Side-chain changes in a minibinder against an MpsC domain protein

An isoleucine on one of the target's helices lies ringed by side chains of the starting binder. It belongs to a hydrophobic patch flanked by loops, whose backbone and polar side chains offer hydrogen bonds. The target is the Na+-translocating membrane potential-generating system MpsC domain-containing protein from a Bacillota bacterium, and the binder is a helical design of 88 residues.

Target sequence: MYKEKVRINKIINELLSFLLKENATSIHININDSDNEVKITILGNVKDFNKDKLNKLKRKLIGSRSEGIEELFWELVGDMNINDELNLLGTMIDESSIDLINSKCLKICVLRKKLKKG

Starting binder: NEEEIKEIAKFVYSLVKLLKAAKGKEGKEKILKFLRKNEEGIEKKAKSQEVKSLKSFLEVLLEAFKKNGKFSVESEEEILKIVREILQ

A model of the two together, with the target as the first chain:
């Protein structure tokens, strides 16, 4: 559907914007669009990304997609009635994983399941 | 059951985060309207023993929101802590 691609693009943009704000270099984005889900992986080399920042990011990205709430979120975004869209990224995704590899590479993977016809 | 508890926890977690992020009176009013419309549905979802505990939590949240039309930052953070533990 037309709206779904716009929503995927929004998720990518929020993740990219986060890495850019953290002054990440060597940013890589992979999108795996399969029959049942879309998996977005973003990597970036970060400096001084400590455990506290990592834990805060993990909390923001807890997959908490819930019927009704996600649609309310999209309505509020469309009306420009919302702040801090990274903090709400979890409302748009089903699962996430965040790893900091060798204290240098931040890897963020989010998963969004596709809805069945109905 | 455990799946039901997780679904209610996801609902609460997303709702509280959305309330924190909503801009001004207009944004918050849209969320209030959504909550009033869904109040009965929330109670129907909260039937297991663990869900009864979360249901009581949701009832306190909804009652406070109805009485004040506001949501305090301290209440929101405390709710988020509880719900995060359920989701983890």
């Amino acid at each position: 559907m037309y709206k779904e691609k716009v929503r995927i693009n929004k998720i990518i943009n929020e993740l990219l914007s986060f890495l850019l704000k953290e002054n990440a270099t060597s940013i890589h984005i992979n999108i795996n669009d399969s029959d049942n889900e879309v998996k977005i992986t973003i990597l970036g080399n970060v400096k001084d990304f400590n455990k506290d920042k990592l834990n805060k990011l993990k909390r923001k990205l807890i997959g908490s997609r819930s019927e009704g709430i996600e649609e309310l979120f999209w309505e509020l975004v469309g009306d420009m009635n919302i702040n801090d869209e990274l903090n709400l990224l979890g409302t748009m995704i089903d699962e996430s994983s965040i790893d900091l590899i060798n204290s240098k590479c931040l890897k963020i993977c989010v998963l969004r399941k596709k809805l069945k016809k109905g | 059951n455990e799946e039901e508890i997780k679904e209610i926890a996801k609902f609460v977690y997303s709702l509280v985060k959305l309330l924190k992020a909503a801009k001004g009176k207009e944004g918050k009013e849209k969320i209030l309207k959504f909550l009033r419309k869904n109040e009965e549905g929330i109670e129907k979802k909260a039937k297991s023993q663990e869900v009864k505990s979360l249901k009581s939590f949701l009832e306190v949240l909804l009652e406070a929101f109805k009485k004040n039309g506001k949501f305090s930052v301290e209440s929101e953070e405390e709710i988020l802590k509880i719900v995060r533990e359920i989701l983890q």

All structures and outcomes here are computed from models of the interface, not measured.

The binder's first helix runs across the target's Ile69, Leu72 and Phe73. Its second helix meets the same patch, and its fourth reaches the target's Arg59 and Ile62. Each step changes the binder and is compared with the baseline, the best design so far. Changes carry forward only when the step is favorable.

Step 1. Leucine in place of Tyr13, with serine in place of Gly24, is computed to be favorable, and both enter the baseline. Leu13 gives up tyrosine's hydrogen bond to the backbone of the target's Arg59 but still rests against Ile62. In the loop after the first helix, Ser24 hydrogen-bonds to the target's Asp79 through both backbone and side chain, where glycine had no stable contact. That new anchor may explain the gain, though neither change is tested alone.

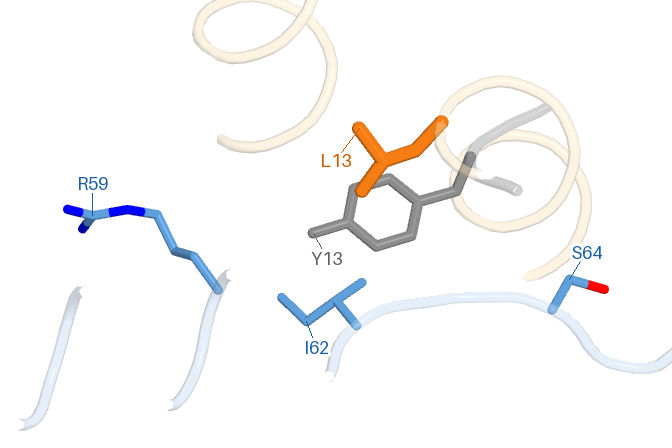
Leucine (orange) in place of Tyr13 (gray), with the target's Arg59, Ile62 and Ser64 in blue. In every panel, a dashed line is a polar contact in that particular model; the text goes by what most predictions agree on, which may be fewer bonds.

Step 2. Histidine in place of Lys17, proline in place of Ser24 and asparagine in place of Lys45 are together computed to be unfavorable. Lys17 reaches the target backbone at Arg59, Lys60, Ile62 and Asn87, whereas the shorter histidine bonds only to Asn87. Proline, with neither a hydroxyl nor an amide hydrogen, lets go of the target's Asp79. The second helix also loses the salt bridge from Lys45 to the target's Glu67, and the binder shifts position.

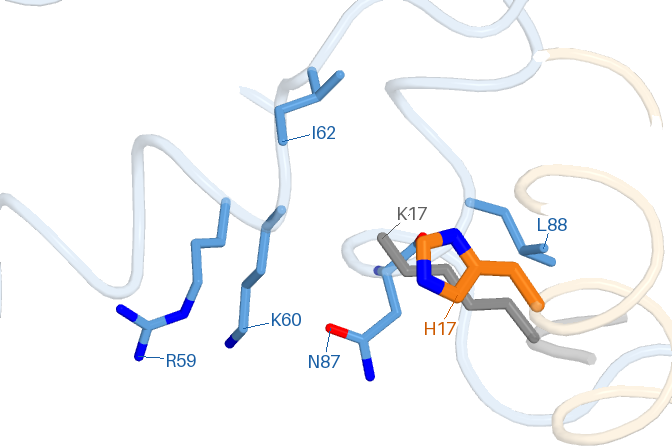
Histidine in place of Lys17, with the target's Arg59, Lys60, Ile62 and Asn87.

Step 3. With alanine in place of Asn38 and phenylalanine in place of Arg84, the computed result is unfavorable. Asn38 only grazes the target's Glu67, and alanine makes no lasting contact. Phe84, on the fourth helix, removes a positive charge beside the target's Arg59 and lies against it and Ile62. These contacts do not explain the setback, although the binder's Lys17 also loses some hydrogen bonds.

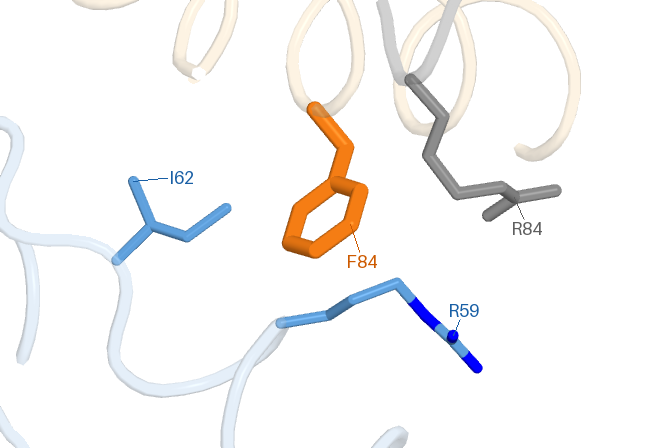
Phenylalanine in place of Arg84, beside the target's Arg59 and Ile62.

Step 4. Alanine in place of Lys20 and arginine in place of Ala22 are computed to be strongly unfavorable. In the baseline, Lys20 has no steady partner and Ala22 just brushes the target's Asp79. The variant cannot be placed reliably on the target. Arginine may be too large for this loop position, but its effect cannot be separated from the loss of the lysine.

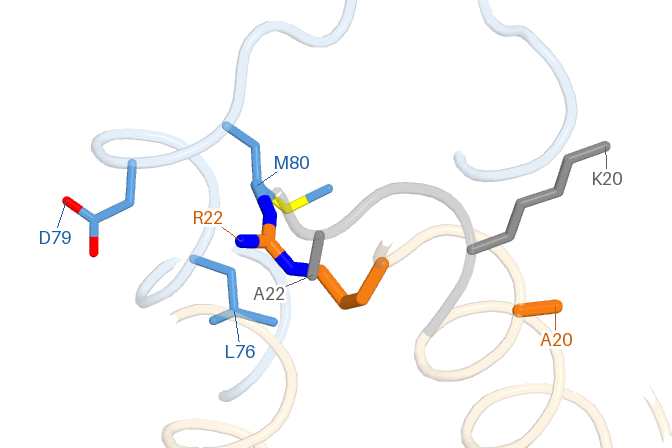
Arginine in place of Ala22 and alanine in place of Lys20, with the target's Leu76, Asp79 and Met80.

Step 5. On its own, tryptophan in place of Lys23 is computed to be highly unfavorable. Lys23 pairs backbone to backbone with the target's Asp79 and lies along Met80 and Asn81. With tryptophan, no trustworthy bound arrangement emerges, which suggests that a bulky ring suits this meeting of loops poorly.

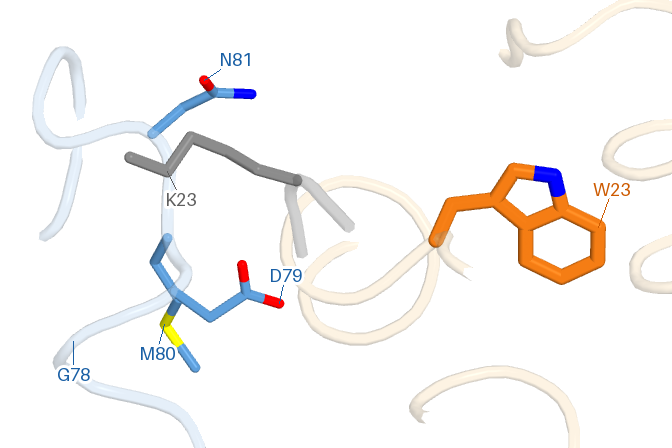
Tryptophan in place of Lys23, overlaid on the earlier design's pose, with the target's Asp79, Met80 and Asn81.

Step 6. Valine in place of Ala22, glutamate in place of Lys23 and histidine in place of Phe34 are computed to be favorable, giving a new baseline. Val22 reaches the target's Leu76 and Met80, hydrophobic partners that alanine missed. Glu23 keeps the backbone bond to the target's Asp79 and adds a hydrogen bond to Asn81. His34, on the second helix, still covers the target's Ile69 and Leu72. Valine's added packing is a plausible contributor, but the credit belongs to the set.

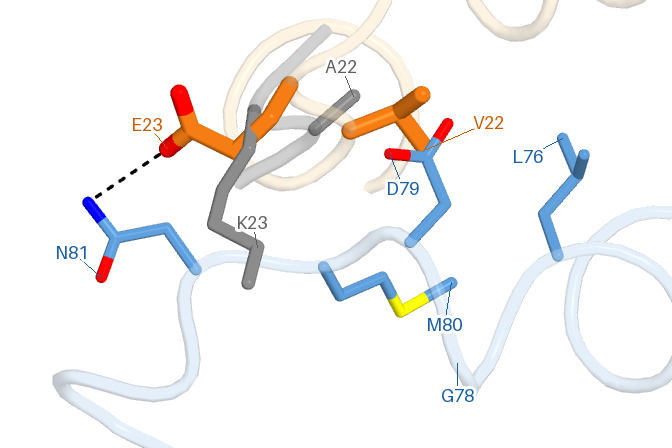
Glutamate in place of Lys23 and valine in place of Ala22, with the target's Leu76, Asp79, Met80 and Asn81.

Step 7. Combining tryptophan in place of Leu18 with asparagine in place of His34 is computed to be strongly unfavorable. Leu18 sits against the target's Leu72, Phe73 and Met80. Tryptophan keeps Phe73 but otherwise meets Ile69, Leu76 and Leu88, while the binder's Val22 loses its hold on Leu76. Asn34 no longer reaches the target's Ile69. The large indole ring may disturb its neighbors' packing.

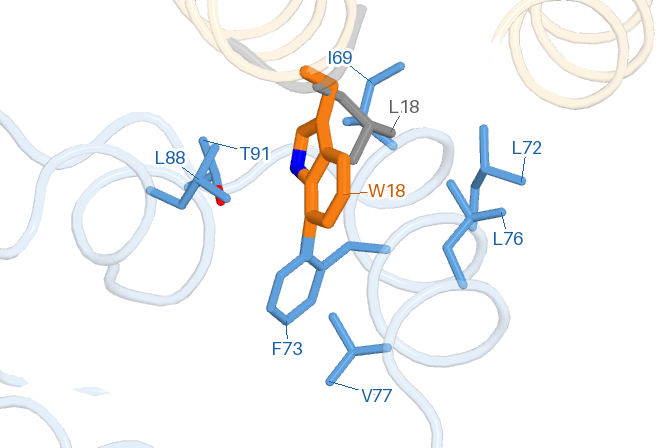
Tryptophan in place of Leu18, among the target's Ile69, Leu72, Phe73, Leu76 and Leu88.

Step 8. Arginine in place of Lys17, leucine in place of Ala21 and aspartate in place of Arg84 give a very unfavorable computed outcome. In the baseline, Lys17 bonds to the backbone of the target's Lys60 and Asn87, and Ala21 fits against its Met80 and Leu88. Aspartate might be expected to complement the target's Arg59, but the variant has no dependable placement, so the cause stays open.

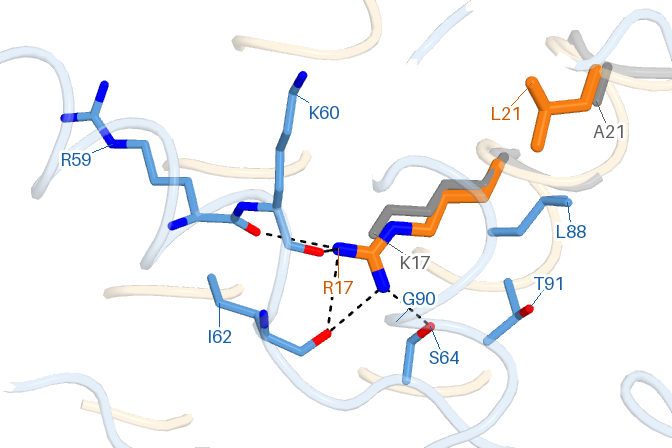
Arginine in place of Lys17 and leucine in place of Ala21, with the target's Lys60, Ile62, Leu88 and Thr91.

Step 9. Glutamine in place of Phe11 is computed to be favorable and joins the baseline. Like phenylalanine, it leans on the target's Ile69 from the first helix, but its amide also hydrogen-bonds to the target's Ser66. The binder's Glu7 and Ser14 gain bonds to the target's Ser66 and Ser64, respectively. This edge of the patch appears to reward a side chain that combines packing with a polar tip.

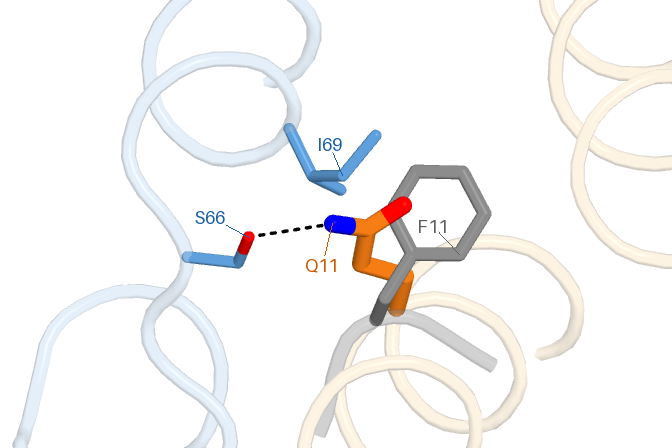
Glutamine in place of Phe11, beside the target's Ser66 and Ile69.

Step 10. For isoleucine in place of Leu18, the computed effect is unfavorable. The side chain keeps the target's Phe73 and Met80 but loses Leu72, which the binder's Ile31 now touches. Leucine and isoleucine are equal in size, so the position of the branch probably matters here.

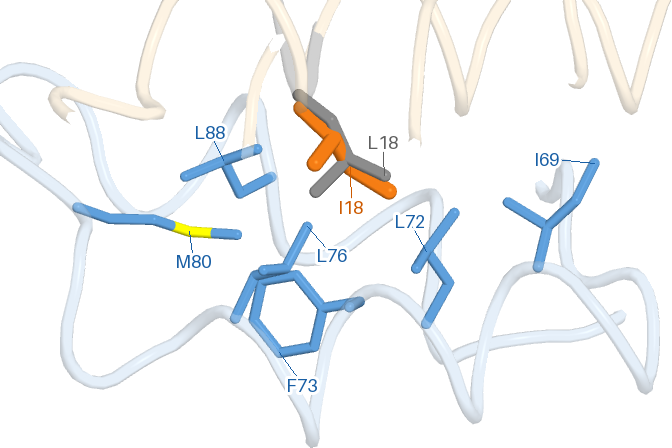
Isoleucine in place of Leu18, with the target's Leu72, Phe73 and Met80.

Step 11. Alanine in place of Val22, lysine in place of Arg84 and tyrosine in place of Leu87 are computed to be strongly unfavorable. Ala22 loses the target's Leu76 and only skims Met80. On the fourth helix, neither new residue holds the target's Ile62, and lysine keeps a positive charge near its Arg59. Thinner packing at both ends of the interface is the likely cost.

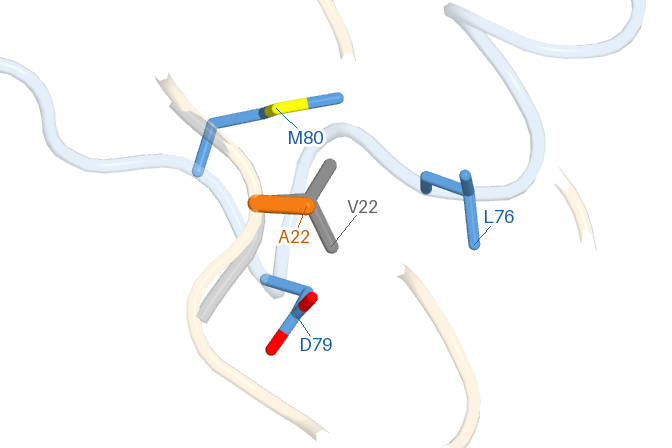
Alanine in place of Val22, with the target's Leu76, Asp79 and Met80.

Step 12. Phenylalanine in place of Val22 is computed to be unfavorable by a wide margin. The ring keeps the target's Leu76 and Met80 and even adds Val77. However, the backbone bonds from the binder's Ala21 and Glu23 to the target's Asn81 and Asp79 disappear. The extra bulk seems to pry the paired backbones apart.

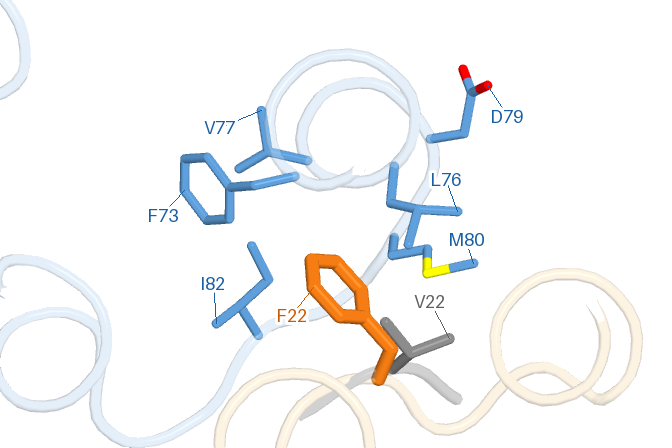
Phenylalanine in place of Val22, with the target's Leu76, Val77, Asp79 and Met80.

Step 13. Together, glutamine in place of Leu13, tyrosine in place of Ser14 and methionine in place of His34 are computed to be highly unfavorable. Gln13 loses leucine's contact with the target's Ile62 and Ser64, while Met34 packs much as histidine does. Tyr14 trades serine's bonds to the target's Ser64 for bonds to the backbone of Lys60 and Ile62. These apparently fail to offset the losses, which include the bonds to the target's Ser66.

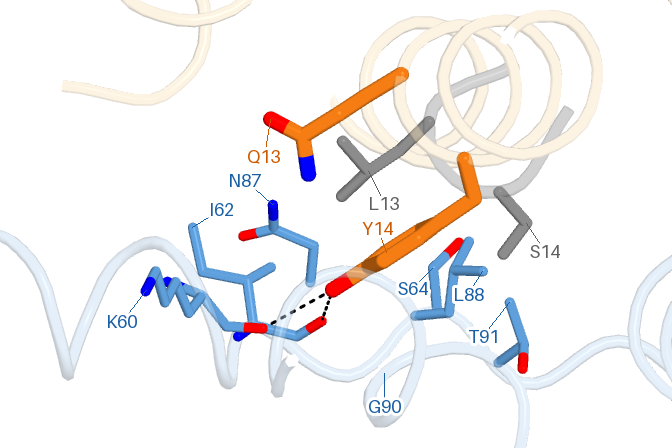
Tyrosine in place of Ser14 and glutamine in place of Leu13, with the target's Lys60, Ile62, Ser64 and Thr91.

Step 14. Leucine in place of Lys10, alanine in place of Leu13 and aspartate in place of Glu23 are computed to be very unfavorable. Leu10 still touches the target's Ser64, and Asp23 preserves the backbone bond to its Asp79. The clearest local loss is at Ala13, apparently too short to reach the target's Ile62 and Ser64. The first helix also loses its bonds to the target's Ser66.

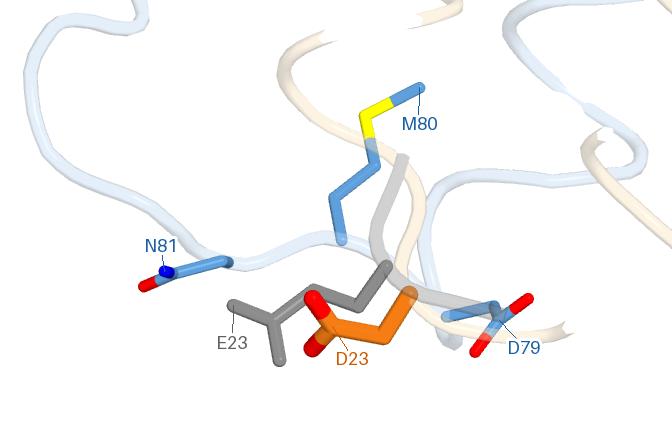
Aspartate in place of Glu23, beside the target's Asp79, Met80 and Asn81.

Step 15. With isoleucine in place of Ala21 and lysine in place of Arg84, the computed outcome is strongly unfavorable. Ile21 retains alanine's contacts with the target's Met80 and Asn81 and adds Leu88. Lys84 stays on the target's Ile62 and leaves Arg59. The contacts offer no clear reason for so large a decline.

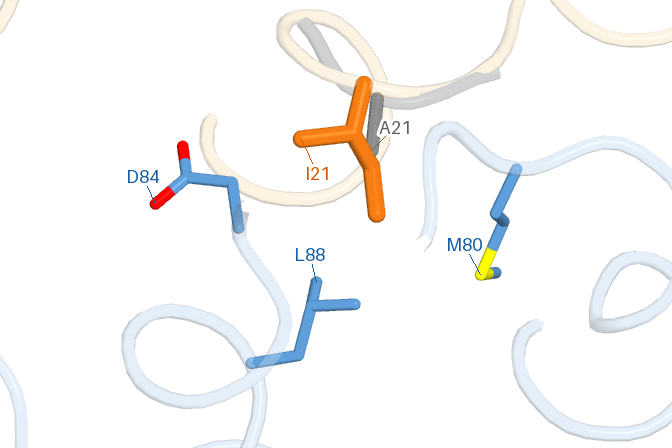
Isoleucine in place of Ala21, with the target's Met80, Asp84 and Leu88.

Step 16. As a single change, phenylalanine in place of Ser14 is computed to be highly unfavorable. The ring touches the target's Ser64 and Thr91, but serine's hydrogen bonds to Ser64 are gone, as are those from the binder's Glu7 and Gln11 to the target's Ser66. As with tyrosine, a large ring here probably keeps the first helix from seating closely.

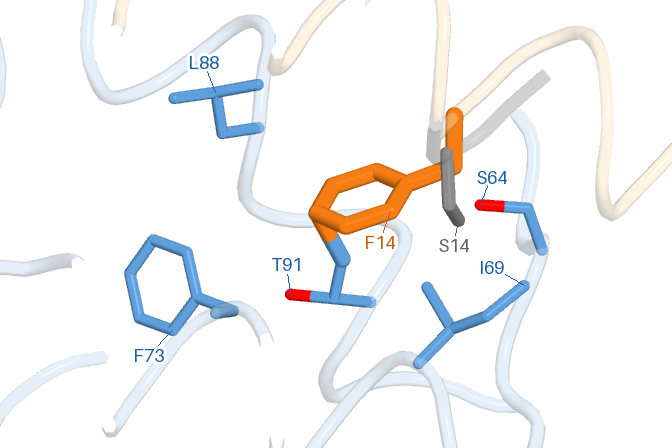
Phenylalanine in place of Ser14, with the target's Ser64, Ile69 and Thr91.

Step 17. Isoleucine in place of Leu13, with lysine in place of both Glu23 and Arg84, is computed to be strongly unfavorable. Lys23 keeps the backbone pairing and lies along the target's Asp79, Met80 and Asn81. Ile13 and Lys84, however, both lose steady contact with the target, including Ile62. That loss, along with the bonds to the target's Ser66, may account for the result.

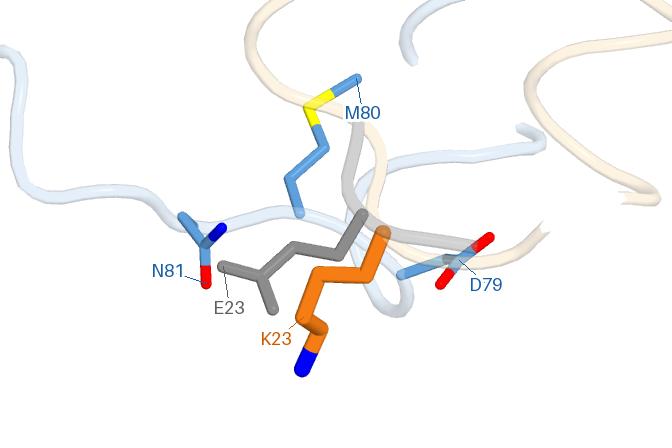
Lysine in place of Glu23, beside the target's Asp79, Met80 and Asn81.

Step 18. Serine in place of Lys17, valine in place of Leu18 and glutamate in place of Arg84 have a very unfavorable computed effect. The modelled complex is too uncertain for its contacts to be read. The shorter side chains plausibly sacrifice lysine's reach to the target backbone and leucine's fit in the patch, whatever glutamate might offer near the target's Arg59.

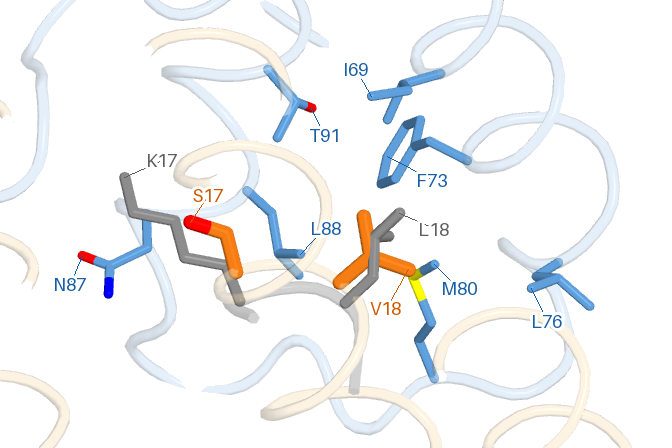
Valine in place of Leu18 and serine in place of Lys17, with the target's Phe73, Met80 and Asn87.

Step 19. Glutamate in place of Leu13 and arginine in place of Ser24 are computed to be strongly unfavorable. No reliable binding position is found. Glutamate brings a charge to where leucine covers the target's Ile62, and arginine removes the small hydroxyl that bonds to the target's Asp79. Either change could be responsible.

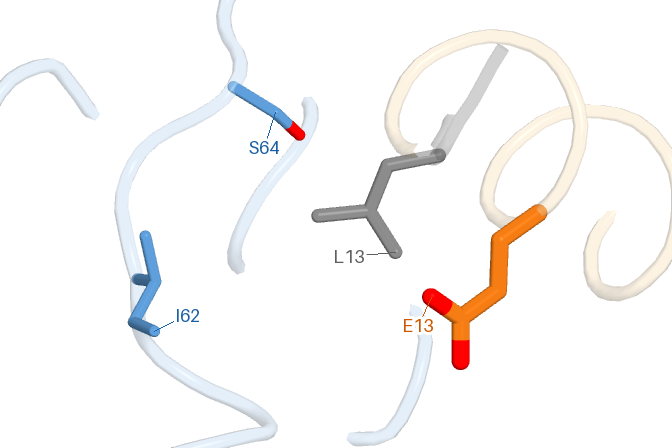
Glutamate in place of Leu13, with the target's Ile62 and Ser64.

The best design is the baseline reached in step 9, computed to be far more favorable than the start. It carries Gln11, Leu13, Val22, Glu23, Ser24 and His34.

Final binder: NEEEIKEIAKQVLSLVKLLKAVESKEGKEKILKHLRKNEEGIEKKAKSQEVKSLKSFLEVLLEAFKKNGKFSVESEEEILKIVREILQ

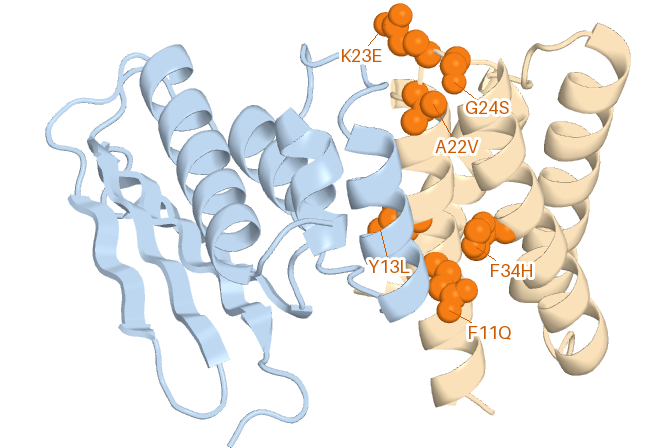
The final complex, with the target pale blue, the binder pale orange and the side chains that differ from the start as orange spheres.

The predictions favor a binder that covers the hydrophobic patch with side chains of moderate size. Binder position 18 prefers leucine, even over isoleucine, against the target's Leu72, Phe73 and Met80. Valine at 22 reaches the target's Leu76 and Met80 while leaving the neighboring backbone bonds intact. Leucine at 13 covers the target's Ile62 with help from the binder's Arg84 and Leu87, and histidine at 34 covers its Ile69 and Leu72, although the evidence for these positions comes only from combined changes.

Around this core, the predictions favor hydrogen bonds to both target loops. On one side, the binder's Gln11 and small Ser14 engage the target's Ser66 and Ser64. On the other, the binder's Ala21 and Glu23 pair with the target backbone, and Ser24 holds the target's Asp79. The binder's long Lys17 adds bonds to the target backbone at Lys60 and Asn87.

The changes to avoid, by these predictions, are large aromatic rings at binder positions 14, 22 and 23, and probably at 18. Replacing the binder's Arg84 helps in none of the combinations tried, despite the like charge of the target's Arg59 nearby. Extra packing appears to be a poor trade when it costs the hydrogen bonds that hold the binder against the target's loops.